Side-chain replacements in a nanobody designed against a DUF3806 protein

Target, the DUF3806 domain-containing protein of Intrasporangium chromatireducens: MAVFGPSGFDEPQNLAELLHRHERLASWLAADGRALRHDRAGVAEVDSLLDGWRDDREIGPMVGNEVGPYLGCVVVDAVPEAHWSVRPNGQPVVSVAGQELNVIEIVARRLDTGHPRLPDVLDGATERR

Starting nanobody: QVQLQESGGGLVQPGGSLRLSCAASGDISGIGVVGWYRQAPGHQRELVAVKIGRRTPAYTESVKGRFTISRDNARKMVYLQMNSLKPEDTAVYYCNAQSSSWRGGYFLRDDYWGQGTQVTVSS

Predicted complex (target, then binder):
């Protein structure tokens, strides 16, 4: 069981370890014979799978939780000034140029409305640096 | 929390059929992924079938066309229908369920496993 939040992960190295562990998302892709890439192409491939999960109440809550941290890690890797932080409510966010990206909520909104596309989030973050 | 209990295993002749059941207790509303794994003596545990939300299930190559995973949320059950059984299918079969949730400022990621049920295929 992986847990992060204000009481369980207030040390930066523990939070970073948990946010970089994408074994579940990788296993979901592996079930289709695919590998999880940690770049823009990987973000686009994951985004293409989200349409199949729109309105899927069985998996929907998990998608934001598994895909959000992945998106955040790609942003942090691509944008030198980007870094993880934790809001008072325990949610991890990526800070970029004084703005916060709540990557879990971003993915949930993408599932709900079809927008934003996840590659556009990554592109916007790299342009804001 | 979720607990899983498998049943339905047993001894069967080649070509026969078995239906494995996995009963879940507790709150299954956060479970988005269910699966079956198997482990033969001296081998690593391997994936047999996985169902990720409502997507078409995926199967390991050796069981495609013979095994079917299904899920009944109203009854809190996961099933594995195994047809055309072969001696190579002999193993302990484990039910698996995955969840993640956001609760009271915590992100929780859980994997649940049953105790396993033995399937033996021999003449």
């Amino acid at each position: 069981m992986a847990v992060f939040g204000p009481s369980g992960f207030d040390e930066p190295q523990n939070l970073a370890e948990l946010l970089h562990r994408h074994e579940r998302l990788a296993s979901w892709l592996a079930a289709d014979g695919r590998a999880l890439r940690h770049d823009r192409a990987g973000v686009a491939e994951v985004d293409s799978l989200l349409d199949g999960w729109r309105d899927d109440r069985e998996i929907g809550p998990m998608v934001g939780n598994e895909v959000g941290p992945y998106l955040g890690c790609v942003v942090v890797d691509a944008v030198p000034e980007a870094h993880w932080s934790v809001r008072p409510n325990g949610q991890p966010v990526v800070s970029v140029a004084g703005q916060e990206l709540n990557v879990i909520e971003i993915v949930a909104r993408r599932l709900d409305t079809g927008h934003p596309r996840l590659p556009d989030v990554l592109d916007g973050a790299t342009e804001r640096r | 929390q979720v607990q899983l209990q498998e049943s339905g295993g047993g001894l069967v002749q080649p070509g026969g059929s078995l239906r494995l059941s996995c009963a879940a207790s507790g709150d299954i509303s956060g479970i988005g992924v269910v699966g079956w794994y198997r482990q033969a003596p001296g081998h690593q545990r391997e994936l047999v079938a996985v169902k990720i939300g409502r997507r078409t299930p995926a199967y390991t190559e050796s069981v495609k066309g013979r095994f079917t995973i299904s899920r009944d949320n109203a009854r809190k059950m996961v099933y594995l229908q195994m047809n055309s059984l072969k001696p190579e299918d002999t193993a302990v079969y484990y039910c698996n369920a995955q969840s993640s949730s956001w609760r009271g400022g915590y992100f929780l990621r859980d994997d649940y496993w049953g105790q396993g049920t033995q399937v033996t295929v021999s003449s």

The target site spans helices bearing Arg24, Trp28, Ala31, Trp53, Ile59, Met62, Asn65 and Glu66, a strand at Gly90–Pro92, and neighbouring loops. Numbering is sequential along each chain rather than by an antibody scheme, and every replacement is in the nanobody. All structures and binding changes described here come from computation, not experiment. Each candidate is built on, and compared with, the current lead, initially the starting nanobody.

The first candidate combines Tyr106→Leu and Phe107→Met in CDR3, where the tyrosine rests on target Val3 and Ser7 and the phenylalanine on Phe4 and Asn65. It ranks worse. The nanobody shifts, both new side chains meet target Leu18, and Met107 retains Asn65. Flexible aliphatic groups may substitute poorly for a ring at one or both positions.

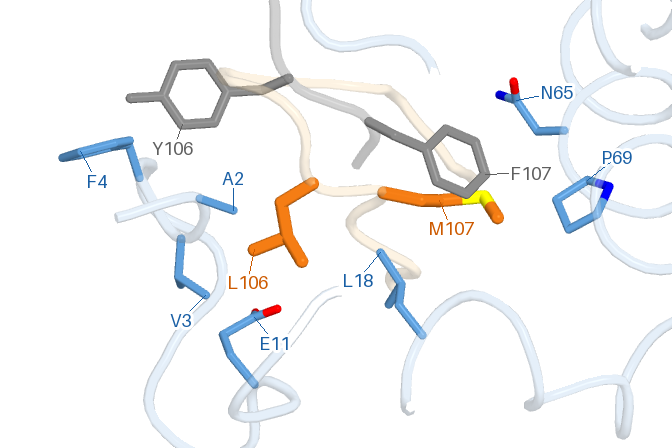
Tyr106→Leu and Phe107→Met near target Val3, Phe4, Leu18 and Asn65, with old side chains gray, new ones orange and target residues blue. Each close-up shows one of several predicted models, with close polar atoms joined by dashes; the discussion ignores those that don't recur across predictions.

The next candidate carries Val50→Leu in CDR2 with Gly105→Ser and Tyr106→His in CDR3. Val50 grazes target Ala31, Gly105 skims Phe4, Asn89 and Gly90, and Tyr106 lies against Val3 and Ser7. Predicted affinity increases, making this the current lead. In a shifted pose, Leu50 packs against target Trp28 and Ala31, while Ser105 and His106 contribute little contact. The longer hydrophobic side chain at 50 is a plausible cause, although the replacements are not separated.

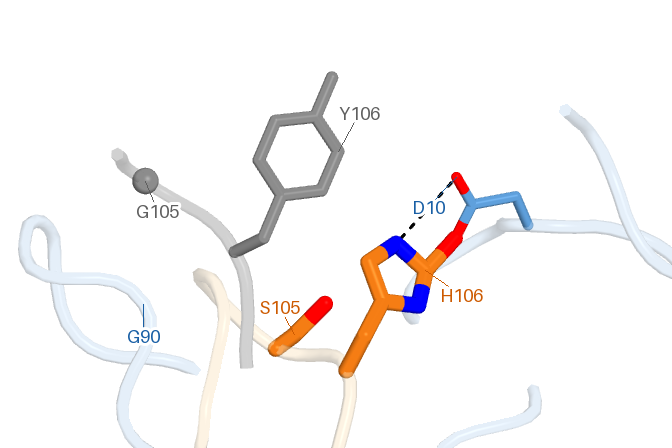
Overlay of Gly105→Ser and Tyr106→His near target Asp10 and Gly90.

Gly32→Val in CDR1 is then joined by Arg55→Lys and Ala58→Lys in CDR2. Gly32 lightly touches target Ile59 and Met62, and Ala58 sits on Ala31. Arg55 forms a salt bridge with target Asp32, hydrogen-bonds to the Leu49 backbone and lies against Gly52 and Trp53. The combination is predicted to impair binding severely. Val32 gains packing and Lys58 pairs with target Asp32, but Lys55 almost loses contact. Lysine may be unable to reproduce the interactions of the broad guanidinium group.

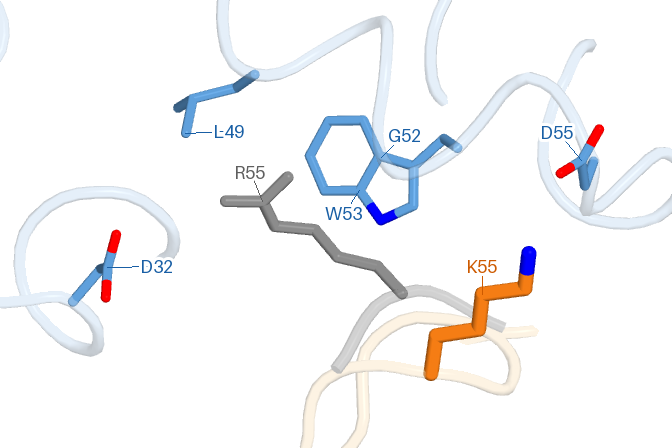
Arg55→Lys near target Asp32, Leu49, Gly52 and Trp53.

Another candidate introduces Ile52→Trp, Trp102→Tyr and His106→Lys. Ile52 in CDR2 nestles among target Trp28, Trp53 and Ile59. Trp102 in CDR3 packs on target Pro92, Ile104 and Asn65, also hydrogen-bonding to the last, while His106 has no persistent partner. It ranks far worse, and no reliable pose emerges. An indole may overfill the space around 52, but without dependable contacts this remains conjecture.

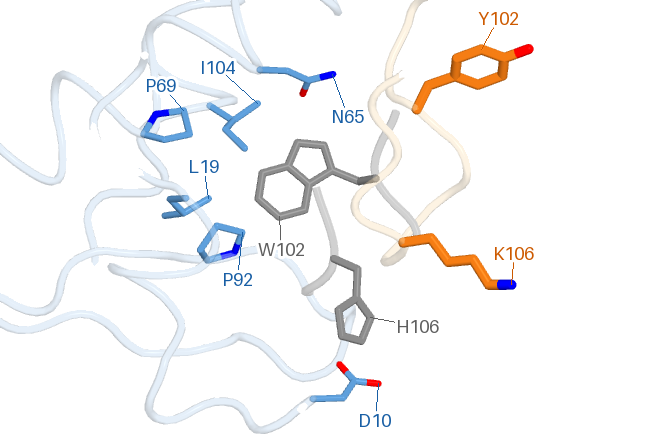
Overlay of Trp102→Tyr and His106→Lys with target Asp10, Asn65, Pro92 and Ile104.

Leu50→Ala alone shortens the side chain covering target Trp28 and Ala31. It is predicted to be highly damaging. Ala50 makes no lasting contact, and nanobody Gln98 loses its hydrogen bond to target Trp28. A methyl group is apparently too short to cover this nonpolar helix face.

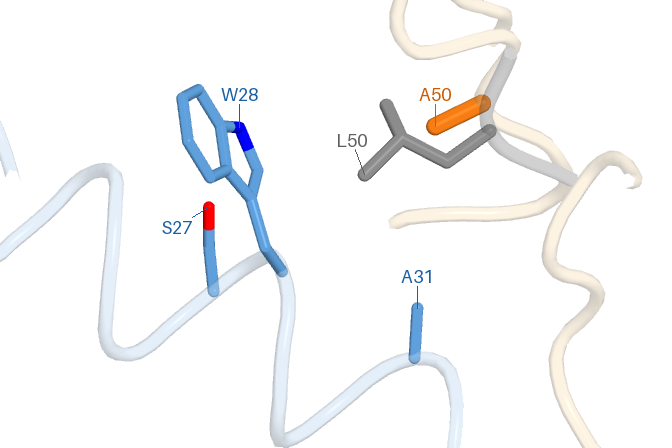
Leu50→Ala opposite target Ser27, Trp28 and Ala31.

Pro57→Thr in CDR2 and Leu108→Tyr in CDR3 alter residues that have no steady contact in the current lead. The pair is predicted to improve binding and is carried forward. Tyr108 packs against target Pro12, a common pairing of rings, while Thr57 still has no partner. The pose shifts, and nanobody Arg55 gives up its salt bridge to target Asp32 while gaining a hydrogen bond to the Gly52 backbone. Either the new packing or a more flexible CDR2 could be responsible.

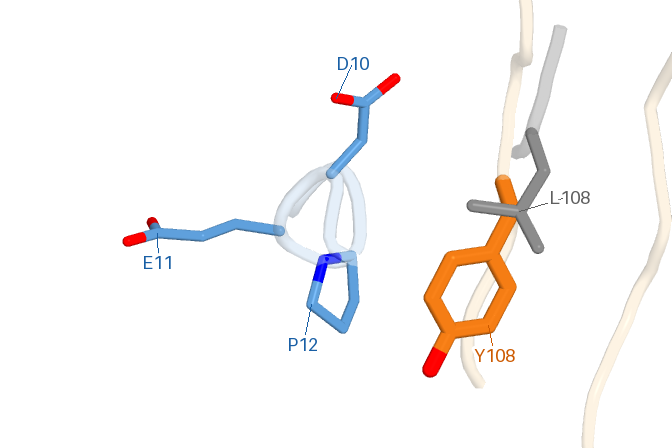
Leu108→Tyr beside target Asp10, Glu11 and Pro12.

Gly53→Leu, Arg55→Leu and Asp110→Glu follow. Gly53 in CDR2 brushes target Asp56, Glu58 and Ile59, and Arg55 hydrogen-bonds to the backbone of target Gly52 and Arg54. Asp110 in CDR3 lies near the like charge of target Asp10 and makes a backbone hydrogen bond to Arg24. Predicted affinity decreases sharply, and the nanobody cannot be placed with confidence. Leucine may crowd position 53, and at 55 its side chain cannot donate hydrogen bonds.

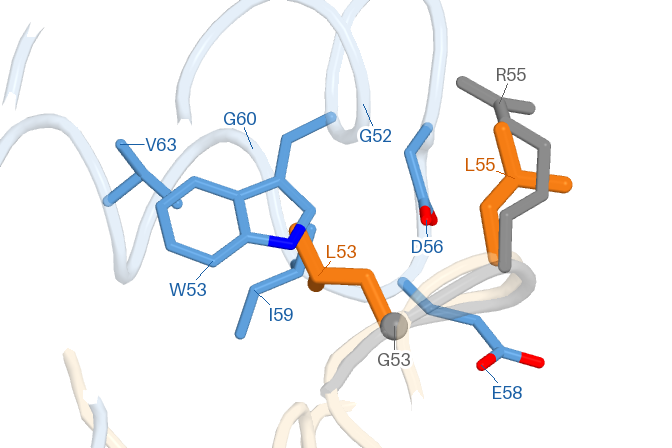
Overlay of Gly53→Leu and Arg55→Leu with target Gly52, Trp53, Asp56, Glu58 and Ile59.

Ala58→Tyr enlarges a CDR2 residue that contacts only target Ala31. This is predicted to stabilize the complex, and the candidate becomes the current lead. Tyr58 extends across target Ala31 and Asp32. The added coverage of the helix probably outweighs a lost hydrogen bond from nanobody Arg54 to the backbone of target Asp55.

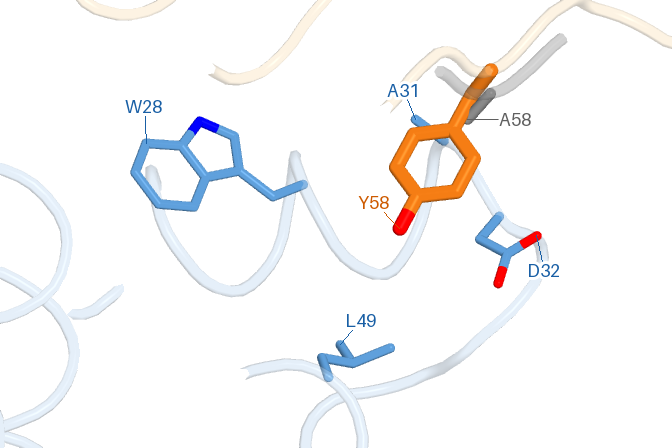
Ala58→Tyr near target Trp28, Ala31, Asp32 and Leu49.

Trp102→Asn is next paired with Asp110→Ile. Trp102 now packs on target Leu18 and Gly90–Pro92 and hydrogen-bonds to Asn65, while Asp110 makes its backbone bond to Arg24. The candidate ranks much worse. The pose moves, and Ile110 keeps that bond, but Asn102 only grazes target Asn65. Loss of the large indole surface is the likelier cause.

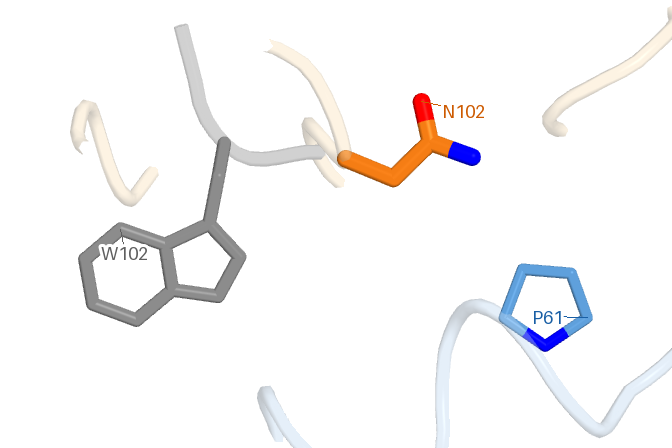
Overlay of Trp102→Asn with target Pro61.

Ile52→Lys and Ser105→Glu place charges at a position packed among target Trp28, Trp53 and Ile59 and at one that skims Asn89 and Gly90. Together they are predicted to destabilize the complex strongly. Glu105 remains peripheral, whereas Lys52 loses target Trp53, and nanobody Leu47, Leu50 and Tyr58 also lose packing. A charge within this hydrophobic cluster probably disturbs its neighbours.

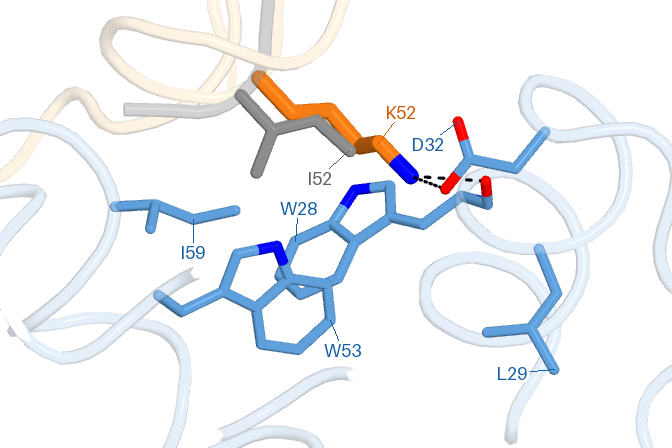
Ile52→Lys among target Trp28, Asp32, Trp53 and Ile59.

Leu50→Tyr with Tyr58→Ala moves a ring within CDR2. Both old residues touch target Ala31, with Leu50 also on Trp28 and Tyr58 on Asp32. Predicted affinity decreases steeply. Tyr50 keeps target Trp28 and hydrogen-bonds to Ser27 but leaves Ala31, and Ala58 no longer reaches Asp32. Undoing the gain at 58 probably accounts for part of the loss, so the cost of Tyr50 itself is uncertain.

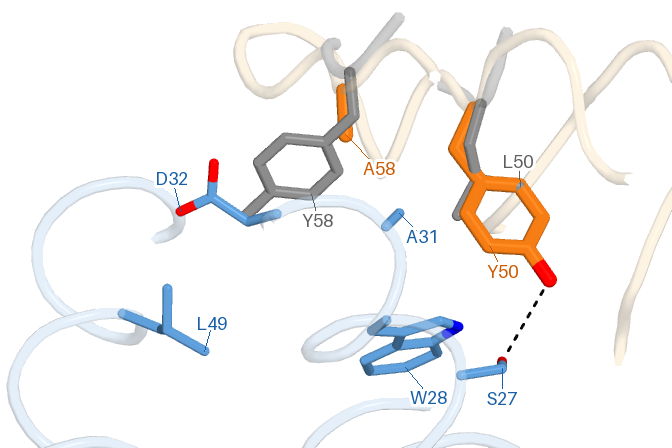
Leu50→Tyr and Tyr58→Ala opposite target Ser27, Trp28, Ala31 and Asp32.

Gly32→Val and Gly104→Asp replace glycines that lie loosely against the target, the former at Glu58, Ile59 and Met62 and the latter, in CDR3, at Asn89. The candidate ranks far worse. Val32 packs on target Ile59 and Met62 and Asp104 finds no partner. The pose shifts, breaking a salt bridge between framework Arg71 and target Glu58. Either glycine may provide clearance or a backbone conformation that the loop needs.

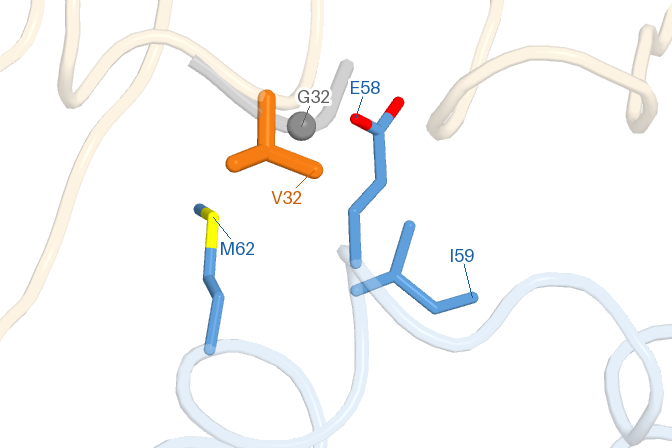
Gly32→Val beside target Glu58, Ile59 and Met62.

A further candidate combines Val33→Ala, Gly104→Ala and Asp110→Asn. Val33 in CDR1 packs against target Trp28 and Met62, Gly104 grazes Asn89, and Asp110 bonds to Arg24. It is predicted to impair binding greatly. The nanobody shifts, and none of the new residues holds a steady contact. Removing the valine's hydrophobic bulk is a reasonable, though unisolated, explanation.

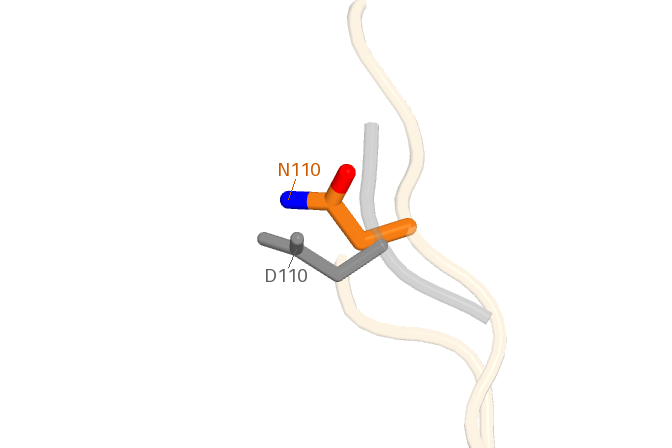
Overlay of Asp110→Asn, with no target residue near enough to be drawn.

Arg109→Tyr replaces a CDR3 residue that forms a salt bridge with target Glu66, hydrogen-bonds to the Arg21 backbone and packs against Arg24 despite their like charges. The change is predicted to be damaging. Tyr109 preserves packing on target Arg24 and Glu66 but loses both polar links, which appear to be worth more than relief of the repulsion.

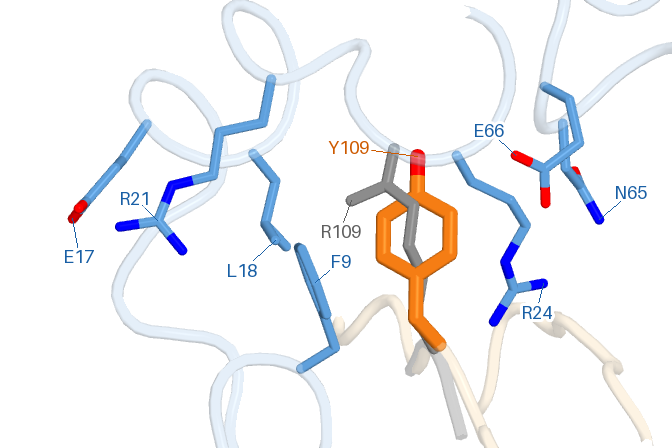
Arg109→Tyr among target Arg21, Arg24, Asn65 and Glu66.

Trp102→Asp and Phe107→Leu remove aromatic side chains that both contact target Leu18 and Asn65. Trp102 also covers target Gly90–Pro92, and Phe107 makes a main-chain hydrogen bond with Gln13. Predicted affinity decreases greatly. In the shifted pose, Asp102 has no steady partner and Leu107 moves onto target Pro92 and Ile104. A small charged group seems ill suited to the largely nonpolar surface the indole covered.

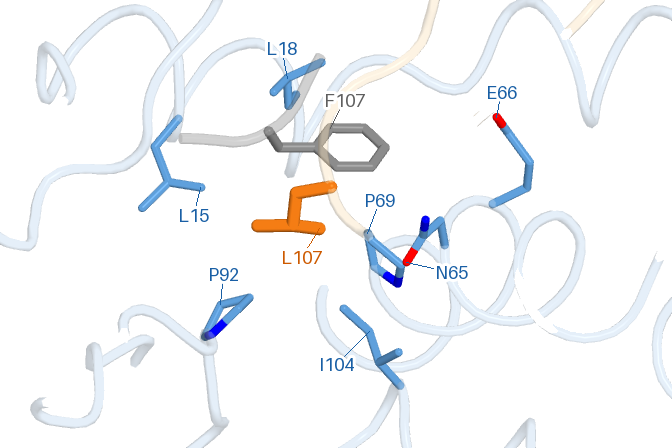
Phe107→Leu near target Leu18, Asn65, Pro92 and Ile104.

Val33→Ile, Ser100→Tyr and Arg109→His are made together. Val33 rests on target Trp28 and Met62, Ser100 in CDR3 lightly touches Arg24, Met62 and Asn65, and Arg109 pairs with Glu66. The candidate ranks far worse and yields no trustworthy pose. Crowding at 33 or 100 and loss of the salt bridge are possible causes that cannot be distinguished.

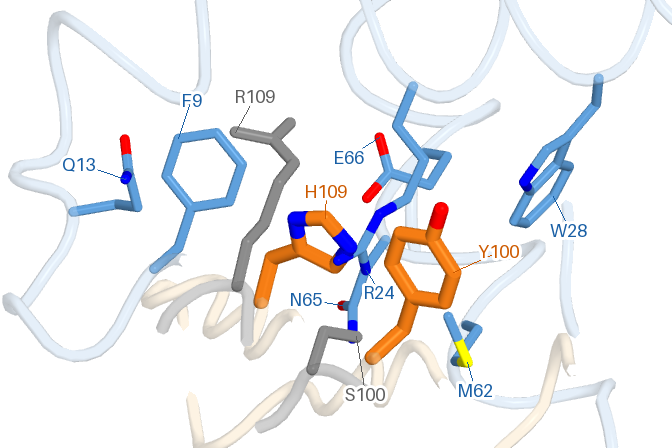
Overlay of Ser100→Tyr and Arg109→His with target Arg24, Trp28, Met62, Asn65 and Glu66.

Asp110→Leu alone removes the negative charge near target Asp10 from a residue with a backbone hydrogen bond to Arg24. It is predicted to be tolerated, with no clear gain, so the current lead stands. Leu110 keeps the hydrogen bond, suggesting that the main chain matters most here and that the earlier losses involving 110 may owe more to the accompanying replacements.

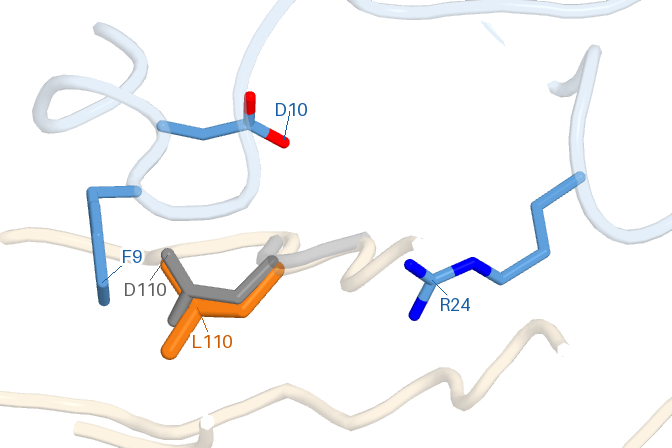
Asp110→Leu near target Phe9, Asp10 and Arg24.

The best design overall carries Val50→Leu, Pro57→Thr, Ala58→Tyr, Gly105→Ser, Tyr106→His and Leu108→Tyr. It ranks far better than the start, and its interface is modelled with confidence.

Final nanobody: QVQLQESGGGLVQPGGSLRLSCAASGDISGIGVVGWYRQAPGHQRELVALKIGRRTTYYTESVKGRFTISRDNARKMVYLQMNSLKPEDTAVYYCNAQSSSWRGSHFYRDDYWGQGTQVTVSS

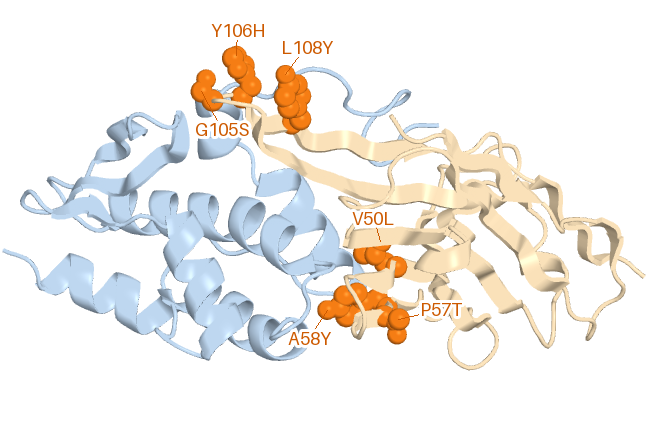
The final complex, with the target pale blue, the nanobody pale orange and side chains that differ from the start as orange spheres.

The predictions favor a binder that covers target Trp28, Ala31, Trp53, Ile59 and Met62 with aliphatic side chains of moderate size, namely Val33, Leu50 and Ile52, extended by Tyr58 over target Ala31 and Asp32. In CDR3 they favor aromatic rings: Trp102 against target Leu18 and Gly90–Pro92, Phe107 against Leu18 and Asn65, and Tyr108 against Pro12. Polar anchoring comes from nanobody Arg109 to target Glu66, Arg55 to the target backbone around Gly52, framework Arg71 and Asn73 to target Glu58, and Gln98 and Asp111 to target Arg24. Single replacements support Leu50, Tyr58 and Arg109 directly and show that 110 can accept leucine, while the other preferences rest on combinations or contacts alone. The predictions argue against shortening 50 or losing the charge at 109 and, less directly, against bulk or charge at 52, small polar residues at 102, and replacing Val33, Arg55 or the glycines at 32, 53 and 104.